User: The starting design is an antibody Fv: VH: EVQLVQSGAEVKKPGASVKVSCKASGYTFSSFSMYWVRQAPGQGLEWIGEIHPRIGYTNFNEKFKSRATLTVDTSTSTAYLELSSLRSEDTAVYYCARLFADHYWGQGTLVTVSS VL: DIQMTQSPSSLSASVGDRVTITCKASQNVYESFAWFQQKPGKAPKGLIRSASELLSGVPSRFSGSGSGTDFTLTISSLQPEDFATYYCQQDREISYTFGQGTKVEIK

Its target is a DUF4139 domain-containing protein from Candidatus Hydrogenedentes bacterium ADurb.Bin179: MRLTLGKAFDVVGDRTQDDYKALGPNSHESAFTIVVRNRKDTAIKVDVVEPMPGDWTVLEESSPHVKKDARTAIFTLDVPADGEVKLSYRVRVKS

A model of the two together, with the target as the first chain:
């Protein structure tokens, strides 16, 4: 996981894997929660850049993603001043 | 405000089919799976299956797989459970639920199967 | 299917008591585990996801612990509105099975 800080300073990300399910020898699902905290006194937009291996499909997401390329999804979050936002998603990967 | 509003109670005879609807509002419908759960009178909760609206992928409790069909209509943000070949033991309250991140449940739909 | 067994089946307690409900899975479900509350005539309500993460709007007197096969829901100071049936559920493997429920009665 990688947090892009191009638009934000004093931003802290905390990434947790919530779940993992093996579906077969070359297929699995993973779920993650990313908490993004904004320590600035102004609201910011944060791009959460998530690496995605293999053939991936986001099954569930608390905020929309865009497919940057075959190995990358980007979730753009609006984080209030001195606040935080949680991003949760579930992805299926076939390799 | 997230809401899941289900269709009204149904009375069916054995061998018939029932189709229960669940209209979602207050969130991006395609971004979350919809679960279906039932509860027979005086009994516990039983998971029936799930559908992923964006891609239409489904998973089922094997017990129901041959008789249950899950569909969605994304234009109306509505999920459907159809259960065929009804038996008296299918009498239950049927719930739709969104159980990712925060949890939301429909109000339930009583389906009574009696001759 | 993974069997989920709750203990006790029912209990009676006073306001202010610490209440503990346990749930045992027949196989390792890691942290793919949730607790639900259901009051008579109402839909269930989620309390805890991922074994220990409290859902939004759930009072802090509720807590969950455990991983693998042994899980516990604790209510640190029972309140009158906590009269309900509590269900555990695993969502590691299909079918996502529920425990049989634990009825909590307030004296």
């Amino acid at each position: 996981m990688r947090l892009t800080l191009g638009k934000a300073f004093d931003v802290v990300g905390d990434r947790t894997q919530d779940d993992y399910k093996a579906l077969g020898p070359n297929s699995h699902e993973s779920a993650f929660t990313i908490v993004v905290r904004n320590r600035k006194d102004t609201a910011i937009k944060v791009d959460v850049v998530e690496p995605m291996p293999g053939d991936w499909t986001v099954l569930e997401e608390s905020s929309p993603h865009v497919k940057k390329d075959a190995r990358t999804a980007i979730f753009t979050l609006d984080v209030p001043a001195d606040g935080e936002v949680k991003l949760s998603y579930r992805v299926r990967v076939k390799s | 405000e997230v809401q899941l509003v289900q269709s009204g109670a149904e009375v069916k005879k054995p061998g018939a089919s029932v189709k229960v609807s669940c209209k979602a509002s207050g969130y991006t419908f395609s971004s979350f799976s919809m679960y279906w759960v039932r509860q027979a009178p005086g009994q516990g909760l039983e998971w029936i299956g799930e559908i992923h609206p964006r891609i239409g992928y489904t998973n089922f409790n094997e017990k129901f797989k041959s008789r249950a069909t899950l569909t969605v209509d994304t234009s109306t943000s509505t999920a459907y459970l159809e259960l065929s070949s009804l038996r008296s033991e299918d009498t239950a309250v049927y719930y739709c639920a969104r159980l990712f991140a925060d949890h939301y449940w429909g109000q339930g739909t009583l389906v009574t199967v009696s001759s | 299917d993974i069997q989920m067994t709750q203990s006790p089946s029912s209990l009676s307690a006073s306001v202010g008591d610490r209440v503990t409900i346990t749930c045992k899975a027949s196989q390792n479900v890691y942290e793919s585990f949730a607790w639900f509350q259901q009051k008579p005539g109402k839909a269930p309500k989620g309390l805890i996801r991922s074994a220990s993460e409290l859902l939004s709007g759930v009072p802090s007197r509720f807590s969950g612990s455990g991983s693998g096969t042994d899980f516990t829901l604790t209510i640190s100071s029972l309140q009158p509105e906590d009269f309900a049936t509590y269900y555990c559920q695993q969502d590691r493997e299909i079918s996502y099975t529920f425990g049989q429920g634990t009825k909590v009665e307030i004296k």

How does the Fv sit?

Expert: It lies across the target's strands. The heavy chain (HC) covers parts of target Thr57 to Ser62 and Ser88 to Arg92, while the light chain (LC) meets target Asp18 to Lys21 and Thr33. Numbering runs sequentially along each chain. All structures and binding outcomes here are computed, with no affinity measurements behind them.

User: HC Phe100 rests against target Glu60, Ser88, Tyr89 and Arg90. What does HC Phe100Leu do?

Expert: Predicted affinity falls, so the starting design remains the current lead. The variant cannot be placed reliably, but leucine probably covers this patch less well than a broad, flat ring.

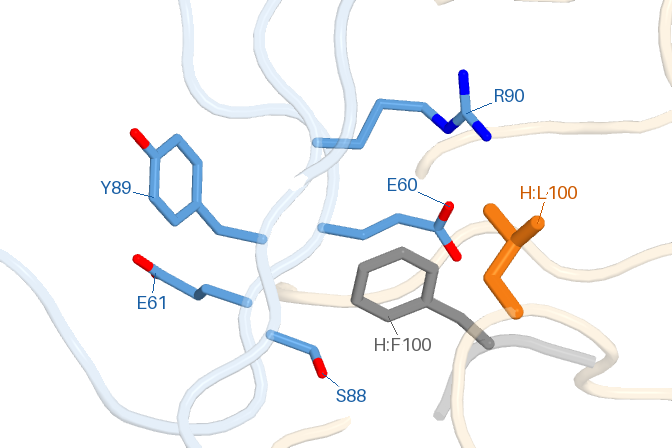
HC Phe100Leu overlaid on the earlier pose, with the old side chain gray, the new one orange, and target Glu60, Glu61 and Ser88 to Arg90 blue. These views use one predicted model apiece and draw its polar contacts as dashes; the text counts only contacts that most of the models share.

User: HC Ser33 touches target Glu60 and hydrogen-bonds to it through the backbone. How does HC Ser33Val fare?

Expert: The modelled interface deteriorates. No dependable pose emerges, though a branched side chain may crowd this close backbone approach.

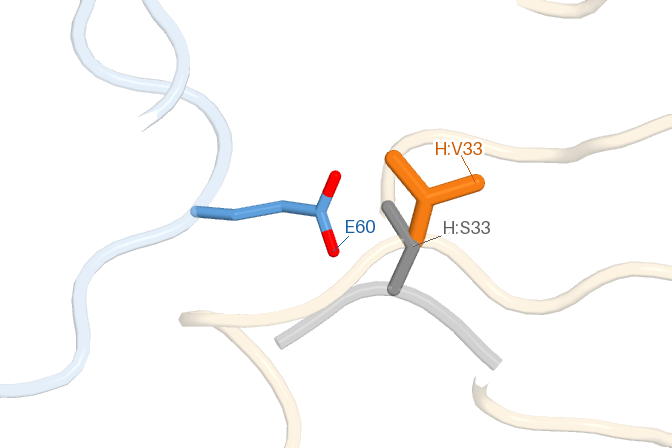
HC Ser33Val beside target Glu60.

User: What about HC Phe100Asp, replacing the ring that lies on target Glu60 and Ser88 to Arg90?

Expert: It is predicted to diminish binding. Its contacts are uncertain, but aspartate likely gives up the ring's packing while bringing negative charge near target Glu60.

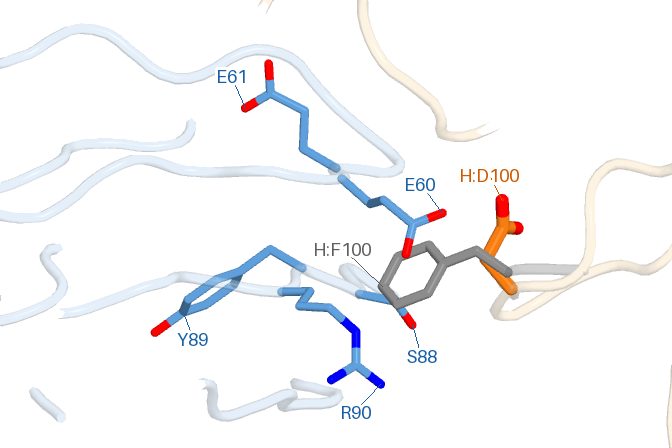
HC Phe100Asp overlaid on the earlier pose near target Glu60 and Ser88 to Arg90.

User: HC Ser31 touches target Glu61, and their backbones share a hydrogen bond. What happens with HC Ser31Thr?

Expert: Predicted affinity drops. Branching next to the backbone might disturb that pairing, although there is no trustworthy pose to show it.

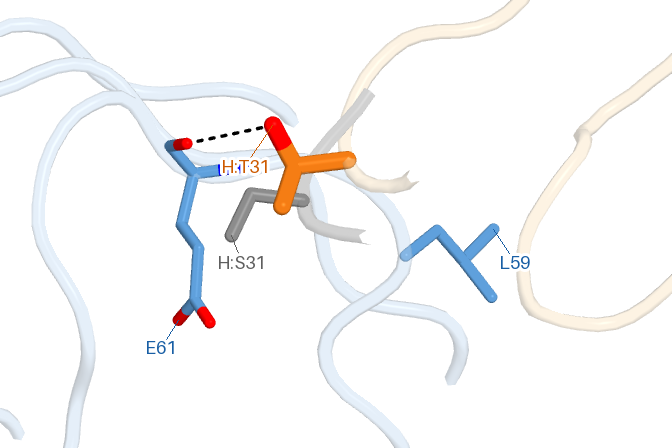
HC Ser31Thr with target Leu59 and Glu61.

User: And HC Phe100Lys, in place of the ring against target Glu60 and Ser88 to Arg90?

Expert: The modelled interface deteriorates, and the placement is unresolved. Lysine could in principle pair with target Glu60, but a flexible charged chain near target Arg90 is probably a poor substitute for the ring.

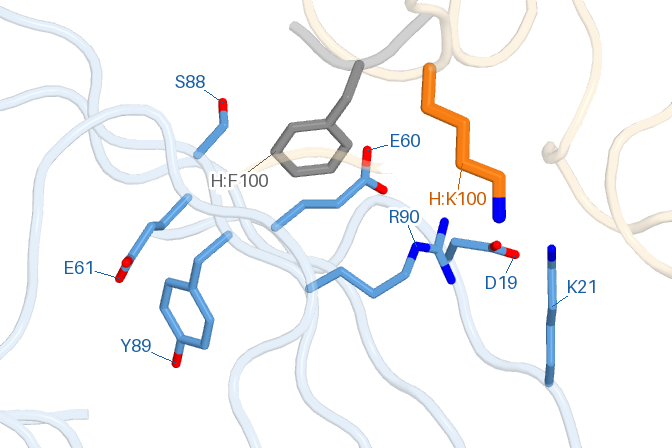
HC Phe100Lys overlaid on the earlier pose near target Asp19, Lys21, Glu60 and Arg90.

User: LC Ser50 only grazes target Asp18. What does LC Ser50Thr do?

Expert: On the current lead, it is predicted to diminish binding. The variant's position is uncertain, and the contacts offer no explanation.

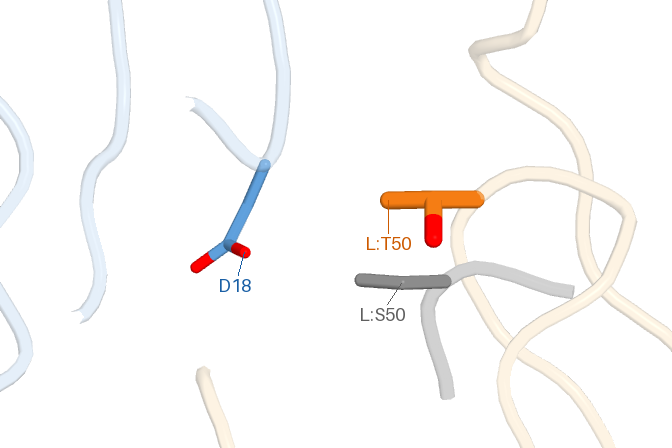
LC Ser50Thr beside target Asp18.

User: HC Phe100Tyr adds a hydroxyl to the ring contacting target Glu60 and Ser88 to Arg90. What follows?

Expert: Predicted affinity falls. Without a reliable pose the reason is tentative, but the hydroxyl may lack room or a hydrogen-bond partner. Phenylalanine fares better than leucine, aspartate, lysine and tyrosine, suggesting a close fit for an unsubstituted ring.

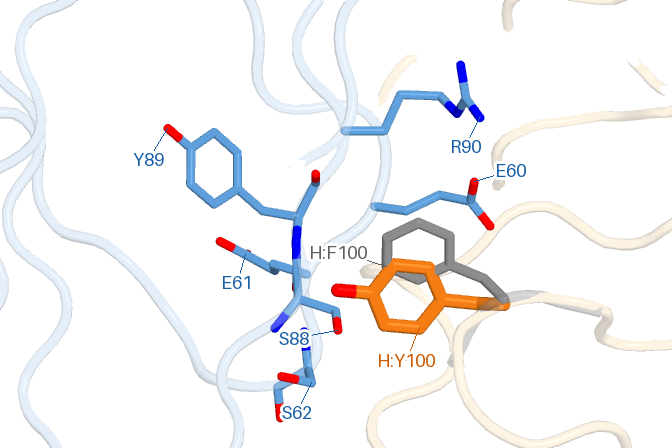
HC Phe100Tyr overlaid on the earlier pose near target Glu60 to Ser62 and Ser88 to Arg90.

User: HC His52 leans on target Leu59. How does HC His52Tyr fare?

Expert: Predicted affinity rises sharply, and this becomes the current lead. The tyrosine keeps target Leu59 and also reaches Glu60 and Arg90, so the larger ring probably fills the space between them better.

Elsewhere, LC Arg92 gains a salt bridge to target Asp19 and a backbone hydrogen bond to target Lys21. HC Ser31, Ser33 and Ile55 lose packing against target Glu61, Glu60 and Thr57, respectively, suggesting that the Fv settles a little differently.

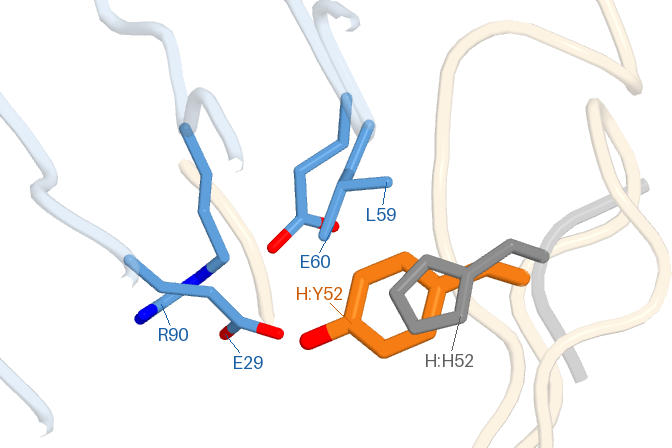
HC His52Tyr among target Glu29, Leu59, Glu60 and Arg90.

User: With HC Tyr52 in place, LC Ser50 still just brushes target Asp18. What does LC Ser50Thr do here?

Expert: The modelled interface improves, and the mutation is carried forward. Threonine now rests against target Asp18, plausibly through its extra methyl group. The same mutation was unfavorable in the starting design, so its value seems to depend on how the Fv sits with HC Tyr52.

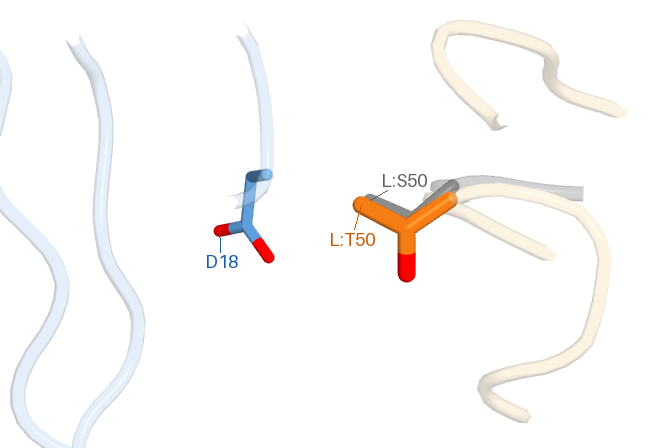
LC Ser50Thr next to target Asp18.

User: This round combines HC Ser33Ala, HC Ile55Tyr and LC Asp91Gln. Beforehand, HC Ser33 hydrogen-bonds to target Glu60 through both backbone and side chain, HC Ile55 touches target Leu59, and LC Asp91 makes a backbone hydrogen bond to target Lys21. What is the result?

Expert: Together they are predicted to boost binding, and all three join the current lead. HC Ala33 keeps the backbone bond and trades the side-chain bond for packing against target Glu60. HC Tyr55 spans target Thr57 and Leu59, and HC Tyr57 gains contact with that leucine. LC Gln91 keeps its backbone bond while removing a negative charge that initially lay near target Asp19. Better packing or less repulsion could contribute, but this round cannot separate them.

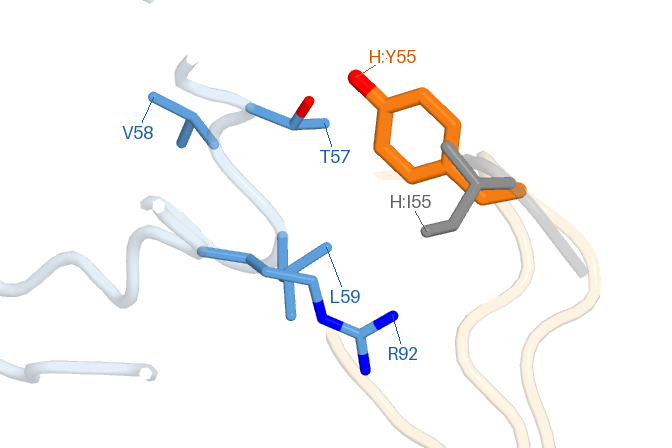
HC Ile55Tyr with target Thr57, Val58, Leu59 and Arg92.

User: HC Arg54 forms a salt bridge with target Glu61 and a hydrogen bond to the backbone of target Val58. What about HC Arg54Ile?

Expert: Predicted affinity falls steeply. No credible pose is available, but isoleucine's side chain can make neither interaction, which probably explains the loss.

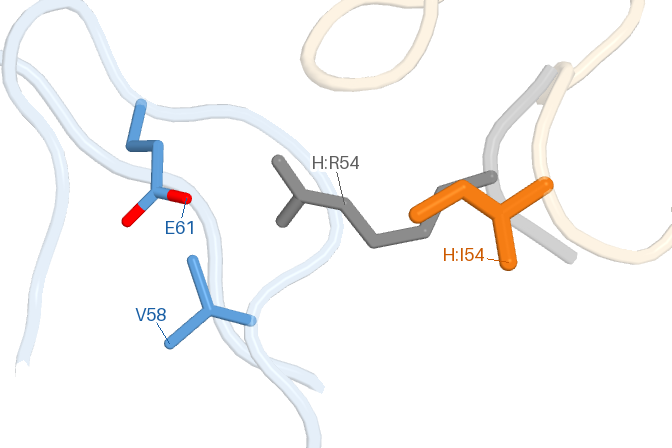
HC Arg54Ile overlaid on the earlier pose near target Val58 and Glu61.

User: In the current lead, HC Ser31 lies against target Glu61, paired backbone to backbone. What does HC Ser31Lys do?

Expert: The modelled interface deteriorates badly. Lysine keeps those contacts and reaches target Pro64, yet HC Arg54 loses its bond to target Val58, and LC Arg92 loses its salt bridge to target Asp19. The local contacts do not explain the drop; the added charge may unsettle the wider arrangement.

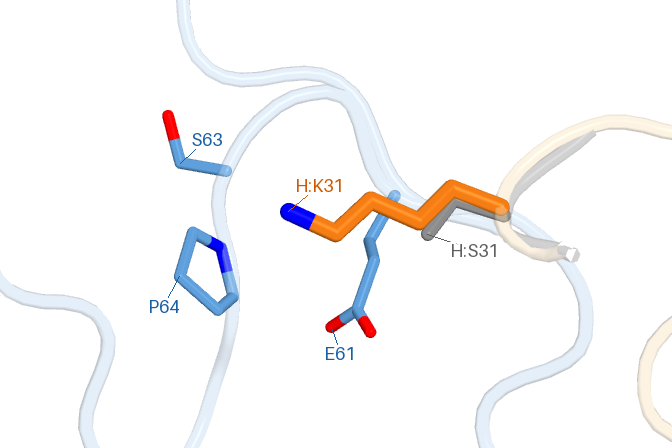
HC Ser31Lys with target Glu61, Ser63 and Pro64.

User: How does HC Arg54Met fare, replacing the arginine that bonds to target Val58 and Glu61?

Expert: It is predicted to diminish binding greatly, and its placement is uncertain. Methionine is long and flexible but fares poorly like isoleucine, suggesting that arginine's charge and hydrogen-bond donors are what matter.

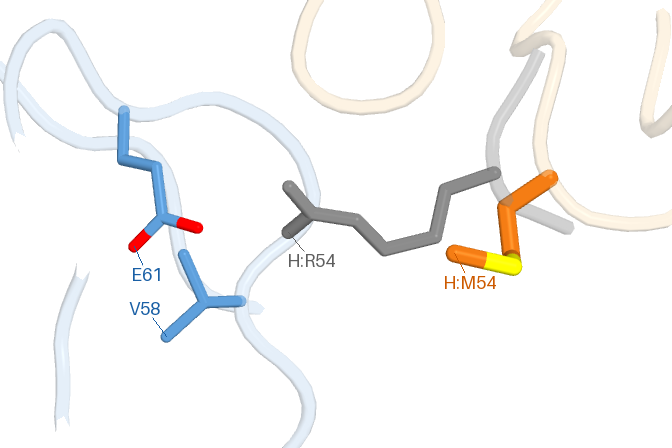
HC Arg54Met overlaid on the earlier pose near target Val58 and Glu61.

User: HC Phe32 touches target Glu61 and Ser62, HC Ala33 has packing and a backbone bond with target Glu60, and HC Tyr57 meets target Leu59 and Arg92. What do HC Phe32Thr, Ala33His and Tyr57Asp do together?

Expert: Predicted affinity drops a long way, leaving no dependable pose. Losing two aromatic surfaces could be responsible, as could crowding at HC position 33, but no single mutation can be blamed.

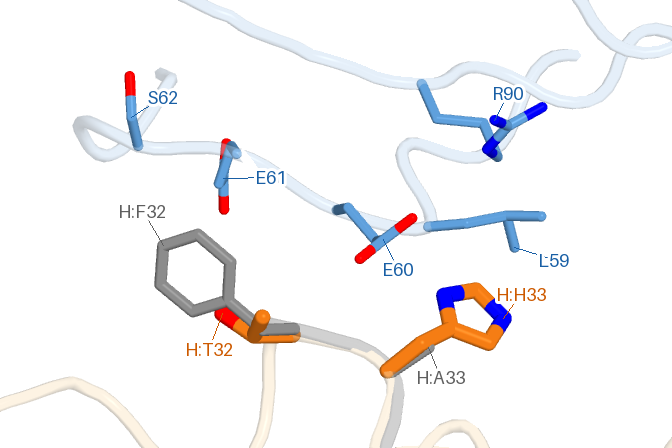
HC Phe32Thr and Ala33His overlaid on the earlier pose near target Leu59 to Ser62 and Arg90.

User: What about HC Ser31Phe, at the serine that touches and pairs backbones with target Glu61?

Expert: Predicted affinity is essentially unchanged, so the current lead keeps serine. Phenylalanine preserves both contacts and adds target Pro64, without the losses elsewhere seen with lysine. Size alone therefore seems not to be the obstacle here, and an extra contact need not bring a gain.

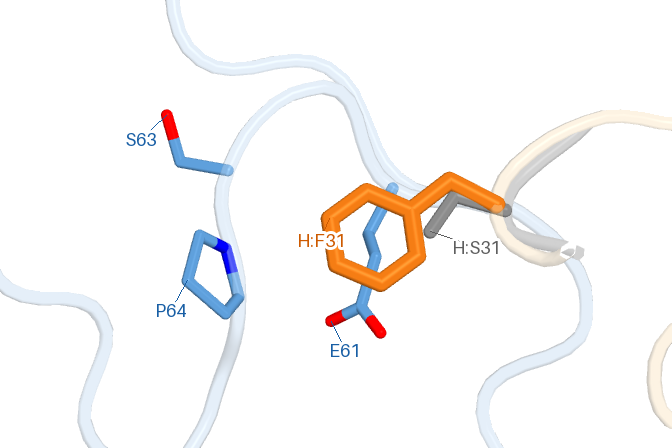
HC Ser31Phe with target Glu61, Ser63 and Pro64.

User: HC Tyr55 covers target Thr57 and Leu59. What happens on reverting it with HC Tyr55Ile?

Expert: Predicted binding holds about steady, and tyrosine stays. Isoleucine retains target Leu59 but not Thr57, and HC Tyr57 loses its contact with that leucine. These extra contacts appear dispensable, so the earlier combined gain more likely involves HC Ser33Ala, LC Asp91Gln or both.

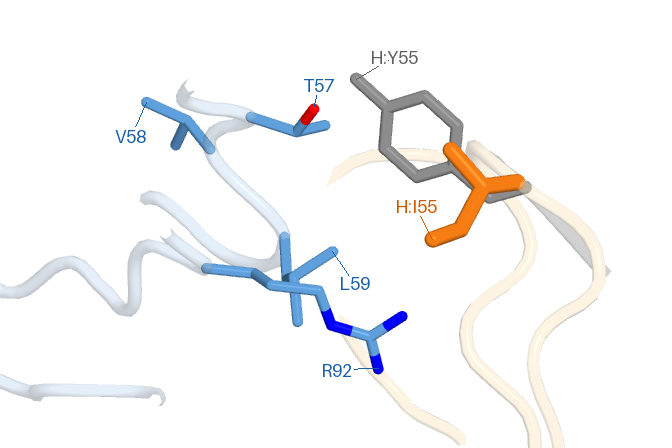
HC Tyr55Ile with target Thr57, Val58, Leu59 and Arg92.

User: LC Tyr96 lies against target Lys21 and hydrogen-bonds to it. What does LC Tyr96Leu do?

Expert: The modelled interface deteriorates. Leucine scarcely reaches the lysine. LC Arg92 also loses its salt bridge to target Asp19 and its backbone bond to target Lys21, while HC Arg54 loses its bond to target Val58. New contacts from HC Phe100 to target Ala31 and LC Ile94 to target Leu23 do not compensate. Tyrosine's reach and hydroxyl probably help anchor this side.

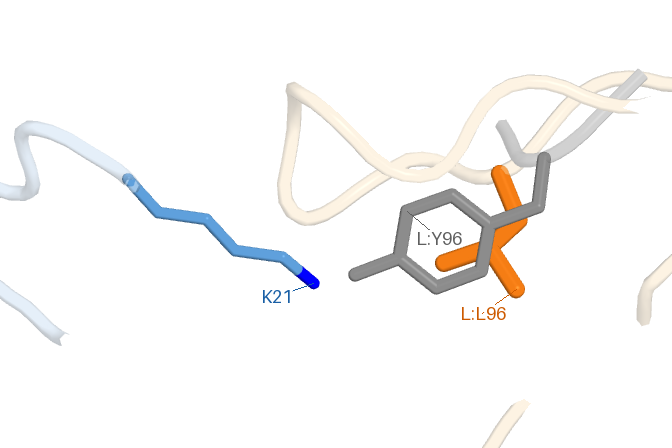
LC Tyr96Leu beside target Lys21.

User: Consider HC Ala33Tyr, HC Tyr57Trp and LC Arg92Tyr together. HC Ala33 meets target Glu60, HC Tyr57 touches target Leu59 and Arg92, and LC Arg92 has a salt bridge to target Asp19 plus hydrogen bonds with target Tyr20 and Lys21. What follows?

Expert: The combination is predicted to diminish binding severely, and its contacts cannot be assigned reliably. Tyrosine cannot replace the salt bridge, and the larger HC side chains may not fit, but their separate effects are unknown.

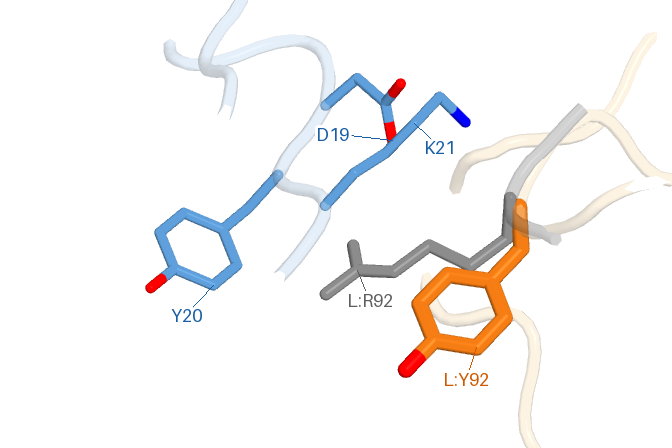
LC Arg92Tyr overlaid on the earlier pose near target Asp19, Tyr20 and Lys21.

User: Which design comes out best overall?

Expert: It carries HC Ser33Ala, His52Tyr and Ile55Tyr with LC Ser50Thr and Asp91Gln. Its interface is modelled with confidence, and its predicted binding is far better than the starting design's.

Its sequence is: VH: EVQLVQSGAEVKKPGASVKVSCKASGYTFSSFAMYWVRQAPGQGLEWIGEIYPRYGYTNFNEKFKSRATLTVDTSTSTAYLELSSLRSEDTAVYYCARLFADHYWGQGTLVTVSS VL: DIQMTQSPSSLSASVGDRVTITCKASQNVYESFAWFQQKPGKAPKGLIRTASELLSGVPSRFSGSGSGTDFTLTISSLQPEDFATYYCQQQREISYTFGQGTKVEIK

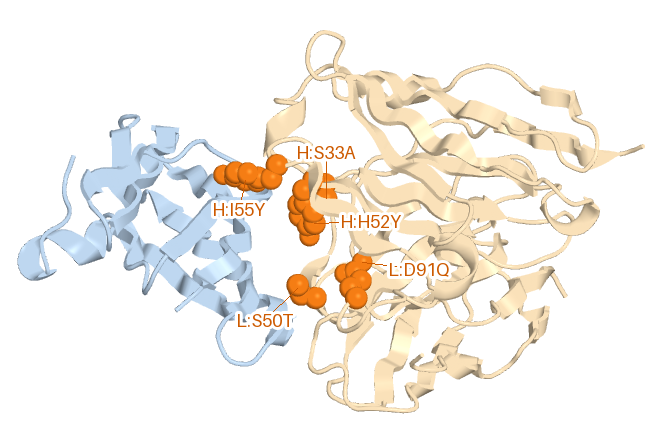
The final complex, with the target pale blue, the binder pale orange and side chains that differ from the start as orange spheres.

User: What does this target want from a binder?

Expert: The predictions favor aromatic cover around target Leu59, Glu60 and Arg90, chiefly tyrosine at HC 52 and phenylalanine at HC 100. HC Phe32 and Tyr57 extend that cover, though neither is changed alone, and HC 55 accepts tyrosine or isoleucine. Backbone bonds to target Glu60 and Glu61 go with a small residue such as alanine at HC 33, and serine or phenylalanine at HC 31.

They also favor arginines facing the target's acidic residues. The case is clearest for HC Arg54 at target Glu61, while modelled salt bridges support LC Arg92 at target Asp19 and LC Arg49 at target Asp18. Tyrosine at LC 96 suits target Lys21, threonine at LC 50 helps once HC Tyr52 is present, and neutral glutamine at LC 91 may contribute.

The predictions disfavor replacing HC Phe100, even with tyrosine, making HC 54 hydrophobic, or shortening LC Tyr96 to leucine. They also argue against threonine or lysine at HC 31, and against valine, and probably larger residues, at HC 33.